The starting design is a 77-residue helical minibinder that lays its third and fourth helices against a low molecular weight phosphatase family protein from Pumilibacter. Every structure and outcome here is a computed prediction, untested by experiment.

Target sequence: MAKKRVESKPKKKIVFVCTGNTCRSPMAEFLFRYILSKKRKLSLYDVSSAGLSADEGSPITENAALALKKLGVSVRKKHFSKQLTEKAAQEADLIVCMTAAHASALRQFGAKVKSVGELTGGPDVPDPYGGDLNVYIKTAEYLMYACEDVFAAAQALSDCE

Starting binder sequence: GEEERRRAREFLRRMLEVVERADLTGEERREMREFAERYLRKGGEMEPMDKVELIFLAADNPELFALLREFMITLFQ

The two are predicted to dock like this:
Amino acid sequence: MAKKRVESKPKKKIVFVCTGNTCRSPMAEFLFRYILSKKRKLSLYDVSSAGLSADEGSPITENAALALKKLGVSVRKKHFSKQLTEKAAQEADLIVCMTAAHASALRQFGAKVKSVGELTGGPDVPDPYGGDLNVYIKTAEYLMYACEDVFAAAQALSDCE
Amino acid sequence: GEEERRRAREFLRRMLEVVERADLTGEERREMREFAERYLRKGGEMEPMDKVELIFLAADNPELFALLREFMITLFQ
Repeated sequence: MAKKRVESKPKKKIVFVCTGNTCRSPMAEFLFRYILSKKRKLSLYDVSSAGLSADEGSPITENAALALKKLGVSVRKKHFSKQLTEKAAQEADLIVCMTAAHASALRQFGAKVKSVGELTGGPDVPDPYGGDLNVYIKTAEYLMYACEDVFAAAQALSDCE
Repeated sequence: GEEERRRAREFLRRMLEVVERADLTGEERREMREFAERYLRKGGEMEPMDKVELIFLAADNPELFALLREFMITLFQ
């Protein structure tokens, strides 16, 4: 009895969301890619980030990049902010929002929309805007930890078939 | 600050208790014990890279990760 051979599954699409896509969500994107690489799972996921109100084409902010470097995460690839489109939100398998307010704004996309606080049981990711490098470092530390909970949620997607 | 270091010391002492009873390999137990003892000797002072190491050490052990969750959430709030 031969089962029909299934085509290789497309990568699961994980999208991190904040407002402007220059601080929190690109940090989360870089941190999550780093964790996936360490787990030898990077090839299974399509990881991106976007903003709910982005001025498109802006680079990651200097303090966000420096904070990632302090955690040992190389920011060698250029990041440019982009607006979350309805199509990208529909195609995503998991949408991870920095705050509950971001998640509420995307509630039409259903249960795949999670906030970091929902996944960790902890607080929303505070906006580091206007803070010094140490504020960005503490934000990145929380996001690095939170990415383990994001990974658990991402793995649950694969377990469903 | 001093409050952050005090909370880190409390976490590291609890980590040592968990490490001694958790279902760990001998190598895992040794690594985690050495981490906790090192940073207790430093008064609970941990740099960002040290916290990254801690996250990776705890990631695959549910009891240690639950303890880490408490610690990381309290540091951030």

On the binder's third helix, P48, M49 and V52 gather around the target's L71, while K51 forms a salt bridge with the target's E141. The binder's I55, F65, L68, R69 and M72 surround Y145 on a target helix, and its F76 lies near Y142. Residues numbered above 77 always belong to the target, and edits always to the binder. Each trial is compared with the parent, the best design so far.

The first trial makes F76→M, in the fourth helix. The variant's predicted grip on the target neither tightens nor loosens appreciably. Methionine gives up the ring's contacts with K138 and T139 but keeps P123, P126 and Y142, so a long, flexible hydrophobic chain seems an adequate substitute. The parent stands.

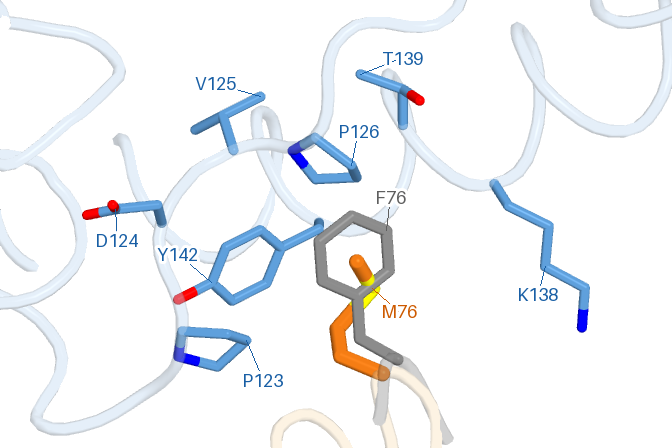
F76→M near the target's P123, P126 and Y142, with the old side chain gray, the new one orange and target residues blue. Only one of the repeated predictions is pictured each time, with dashes for its possible hydrogen bonds; some don't hold up in repeat predictions, and the text doesn't count them.

On the matter of M72→Q, also in the fourth helix, predicted binding suffers greatly. Methionine packs against E141 and Y145, whereas the variant cannot be placed on the target with confidence. Glutamine is similar in length, but its amide is probably costly to bury where a nonpolar chain rested. The edit is dropped.

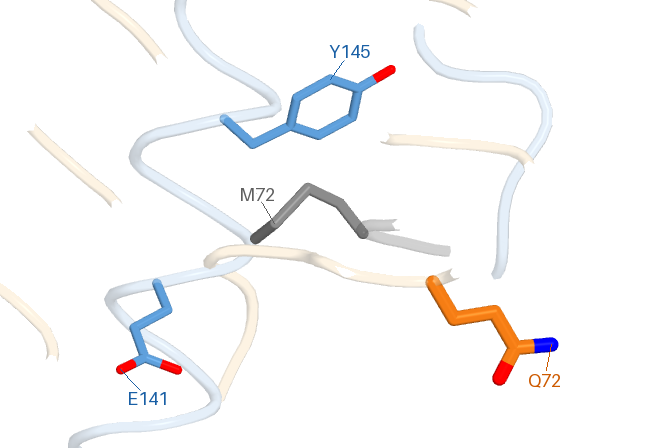
M72→Q beside the target's E141 and Y145, with the variant laid onto the parent's pose.

Once F56→L is in the third helix, affinity is expected to be higher. Phenylalanine touches the target's Y34, I35 and K38, while leucine retains only K38. Lost contacts hardly explain a gain, though the smaller side chain may let the helix settle more comfortably. This variant becomes the parent.

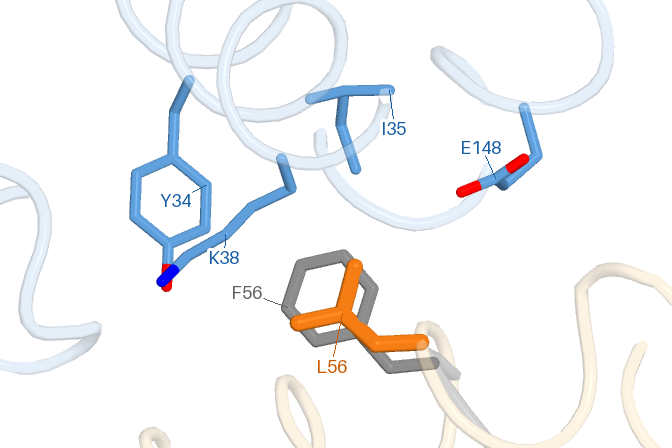
F56→L near the target's Y34, I35 and K38.

Given I55→V and F76→Y together, the model expects essentially unaltered binding. Valine keeps Y145 and E148 but no longer reaches M144. Tyrosine preserves the packing on Y142, adds K138 and forms a hydrogen bond to E141. A loss may offset a gain, or both edits may be neutral; neither is kept.

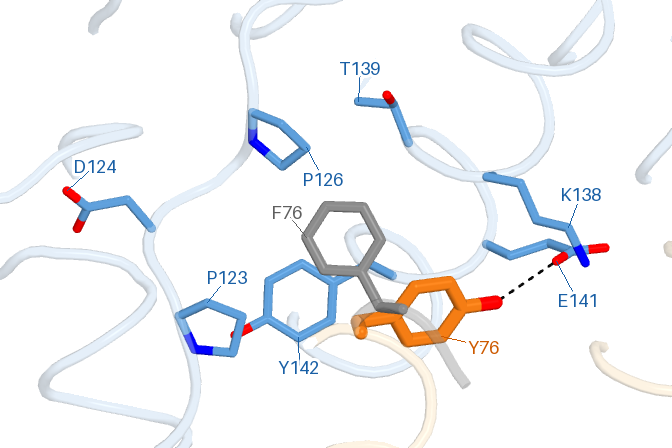
F76→Y among the target's K138, E141 and Y142.

All told, the next variant, F76→K, is predicted to bind more weakly. The parent's ring rests on Y142, but lysine finds no lasting partner, and the binder's I55 also loses touch with E148. A charged tip appears poorly suited to this packing role, and phenylalanine stays.

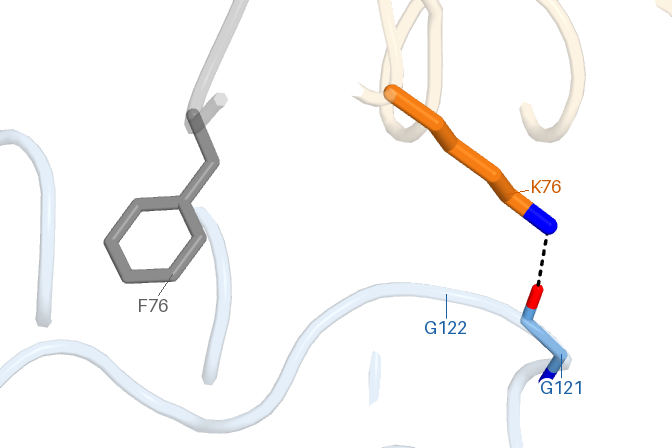
F76→K with the target's G121 and G122, the old binder laid onto the new pose.

With R69→F in the fourth helix, modelled binding is far weaker than for the parent. Arginine packs on Y145, hydrogen-bonds to it and forms a salt bridge with D149; the variant has no reliable docked position. The rigid ring may fit badly, and it offers D149 no polar partner. The edit is discarded.

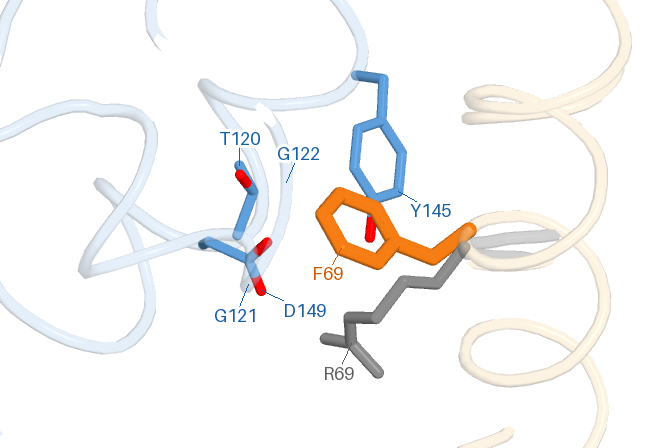
R69→F near the target's Y145 and D149, with the variant laid onto the parent's pose.

The following trial combines Y39→I and M49→R, and the predicted grip tightens. Binder position 39, in the second helix, makes no sustained contact with the target before or after. At position 49, arginine keeps methionine's packing on the target's L71 but not on its G72. Elsewhere, I55 loses its packing on E148, and R69 on Y145. These contacts do not account for the gain, and neither edit can be credited alone. Both are carried forward.

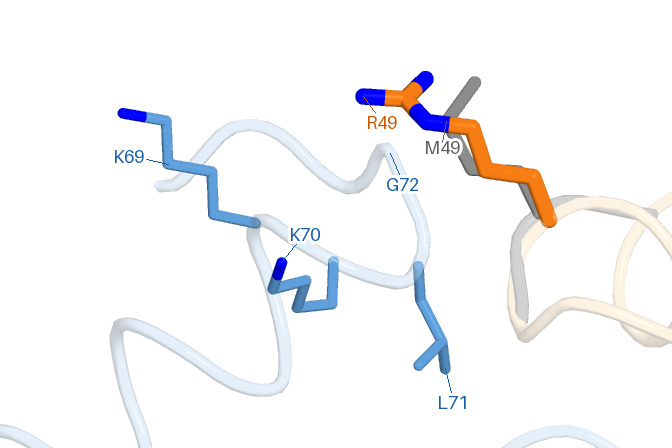
M49→R beside the target's L71 and G72.

With A59→F, in the third helix, computed binding suffers. Alanine touches only E148, while phenylalanine also reaches the target's I35 and K39. The added bulk may prop the helix away from its preferred seat despite the wider contact. Alanine is retained.

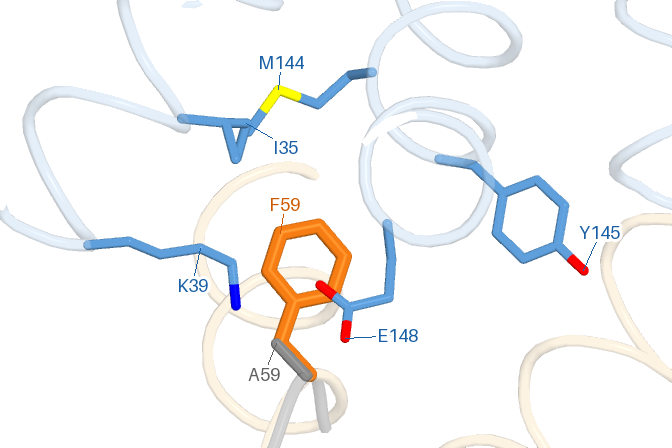
A59→F among the target's I35, K39 and E148.

Once P48→Q and F65→W are both in the sequence, predicted affinity is much lower. Each keeps its predecessor's partners: the target's L71 and I137 for position 48, and Y145 and E148 for position 65. However, the binder's R49 loses the target's L71, its L68 loses Y145 and its M72 loses Y142. This suggests a shift across the interface, which cannot be assigned to either edit. The parent stands.

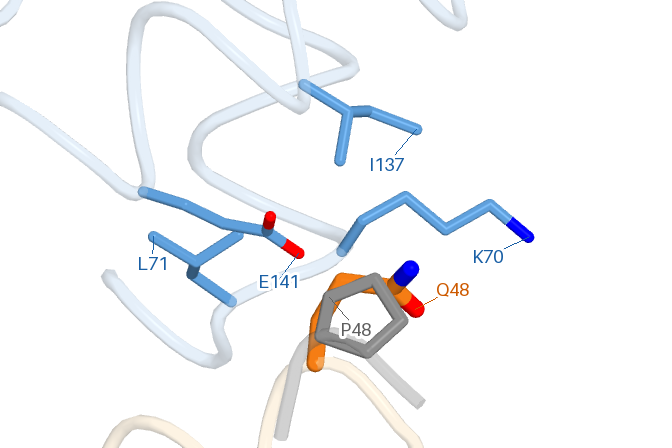
P48→Q beside the target's L71 and I137.

Given F76→V, the model expects diminished binding. In this parent, phenylalanine spans E141, Y142 and Y145. Valine keeps Y142 and meets P123 and P126 instead, while the binder's M72 trades Y142 for E141. Methionine at 76 was tolerated with those same partners, so the contacts alone are no explanation; valine's short reach and poor helix propensity may matter. The edit is dropped.

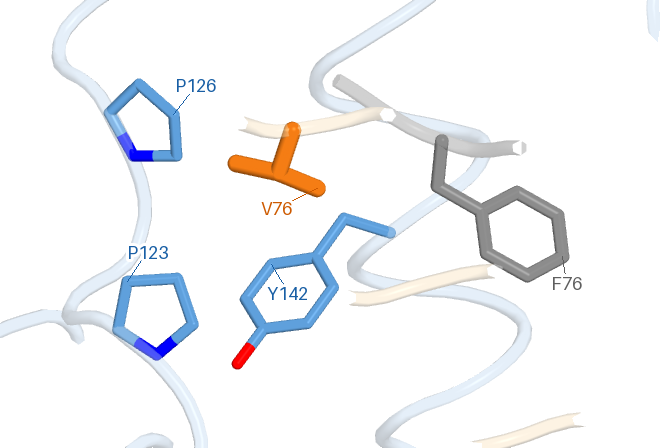
F76→V near the target's P123, P126 and Y142, the old binder laid onto the new pose.

The F65→R variant, altered in the fourth helix, is predicted to bind the target more strongly. Phenylalanine simply packs on Y145 and E148. Arginine still lies against Y145, but also hydrogen-bonds to its backbone and forms a salt bridge with D149, while the binder's L56 gains contact with M144. A long chain with a positive tip plausibly suits an aromatic residue bordered by acids. This becomes the parent.

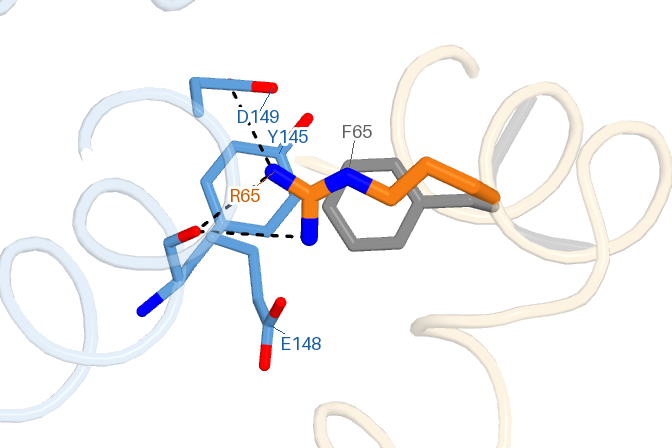
F65→R with the target's Y145, E148 and D149.

With R65→W and R69→L in place, predicted binding is about the same as for the parent. Both arginines' salt bridges to D149 disappear, as does R69's hydrogen bond to the T120 backbone. Tryptophan, however, hydrogen-bonds to Y145 and D149 and packs on them and E148, while leucine rests on G121, G122 and Y145. Packing and neutral hydrogen bonds can apparently replace the charge pairs. The arginines remain.

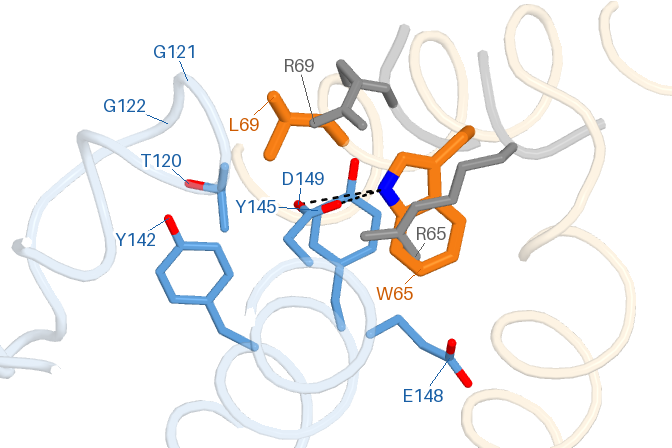
R65→W and R69→L around the target's G121, G122, Y145 and D149.

When K51→E accompanies M72→S, the modelled grip loosens sharply. The salt bridge with E141 gives way to neighboring negative charges, and serine is out of steady contact where methionine covered Y142 and Y145. The binder's R69 also loses its bridge to D149. Repulsion and lost packing are both plausible causes, and this trial cannot separate them. Neither edit is kept.

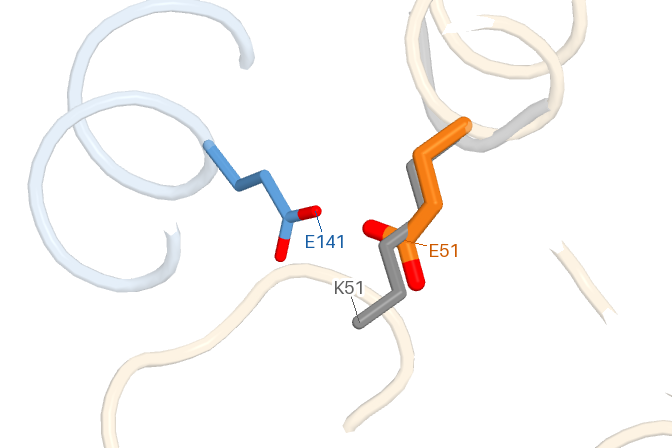
K51→E beside the target's E141.

On the matter of I55→Y, in the third helix, predicted binding suffers. Tyrosine touches M144 and Y145 just as isoleucine does, but the binder's L56 loses M144 and its F76 loses E141. The larger ring probably crowds a site suited to a compact aliphatic group. Isoleucine stays.

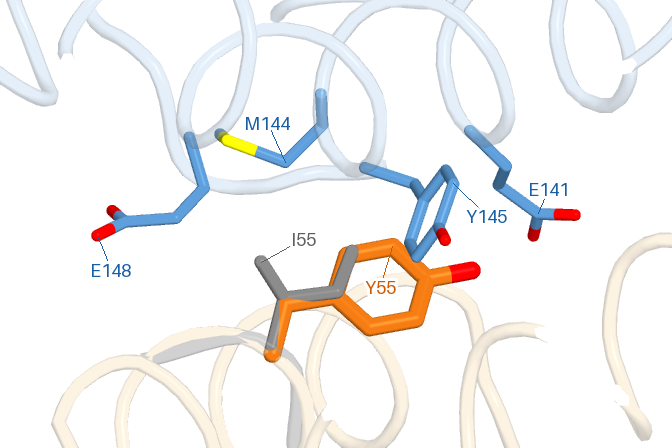
I55→Y against the target's M144 and Y145.

Once A59→L and Q77→E are present, affinity is expected to be lower. Leucine adds the target's K39 to the E148 contact, while the binder's L56 trades M144 for the target's K38. At the binder's tail, glutamine only grazes K138, and glutamate makes no lasting contact. The result echoes the earlier enlargement of position 59, although the tail edit may contribute. Both are discarded.

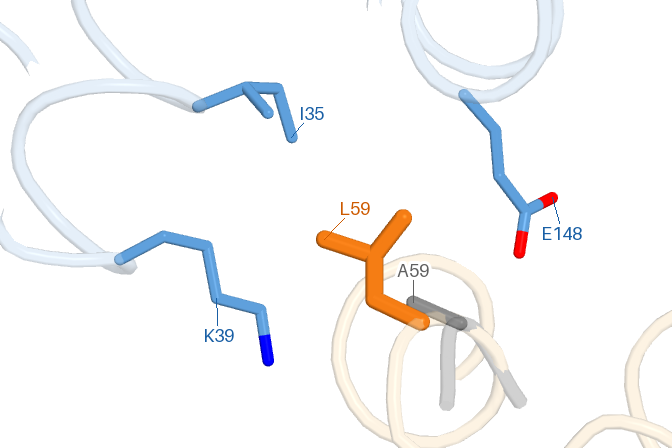
A59→L near the target's I35, K39 and E148.

Given R49→K, the model expects binding that is practically unaltered. Both side chains pack on the target's L71 and G72, suggesting that arginine's particular head group matters little here. The parent is retained.

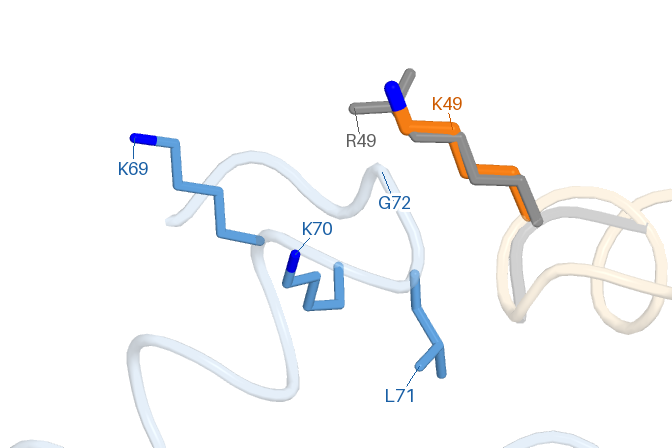
R49→K beside the target's L71 and G72.

The best design overall carries Y39→I, M49→R, F56→L and F65→R. It is predicted to bind far better than the start, with a confidently modelled interface.

Final binder sequence: GEEERRRAREFLRRMLEVVERADLTGEERREMREFAERILRKGGEMEPRDKVELILLAADNPELRALLREFMITLFQ

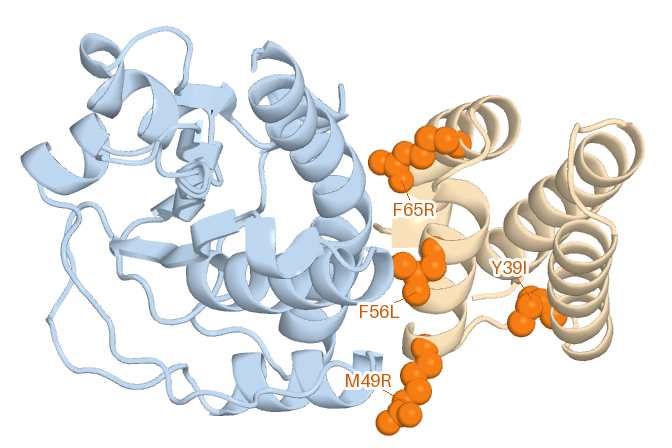
The whole final complex, with the target pale blue, the binder pale orange and side chains that differ from the start as orange spheres.

The predictions favor a binder that covers the target's Y142, M144 and Y145 with well-fitted nonpolar side chains. That means methionine at binder position 72, a compact aliphatic residue at 55, leucine over phenylalanine at 56, and L68 against Y145. Position 76 suits a large uncharged residue such as phenylalanine or methionine. Around the target's L71, the favored design keeps P48 and V52, with arginine or lysine at 49.

The bordering acids appear to want polar partners: K51 for E141, and R65 and R69 for D149, although W65 with L69 is predicted to serve about as well. The predictions disfavor polar replacements at 72, lysine or valine at 76, phenylalanine at 69, and bulky rings at 55 or 59. Glutamate at 51 and glutamine at 48 are also suspect, though each was tried only alongside another edit.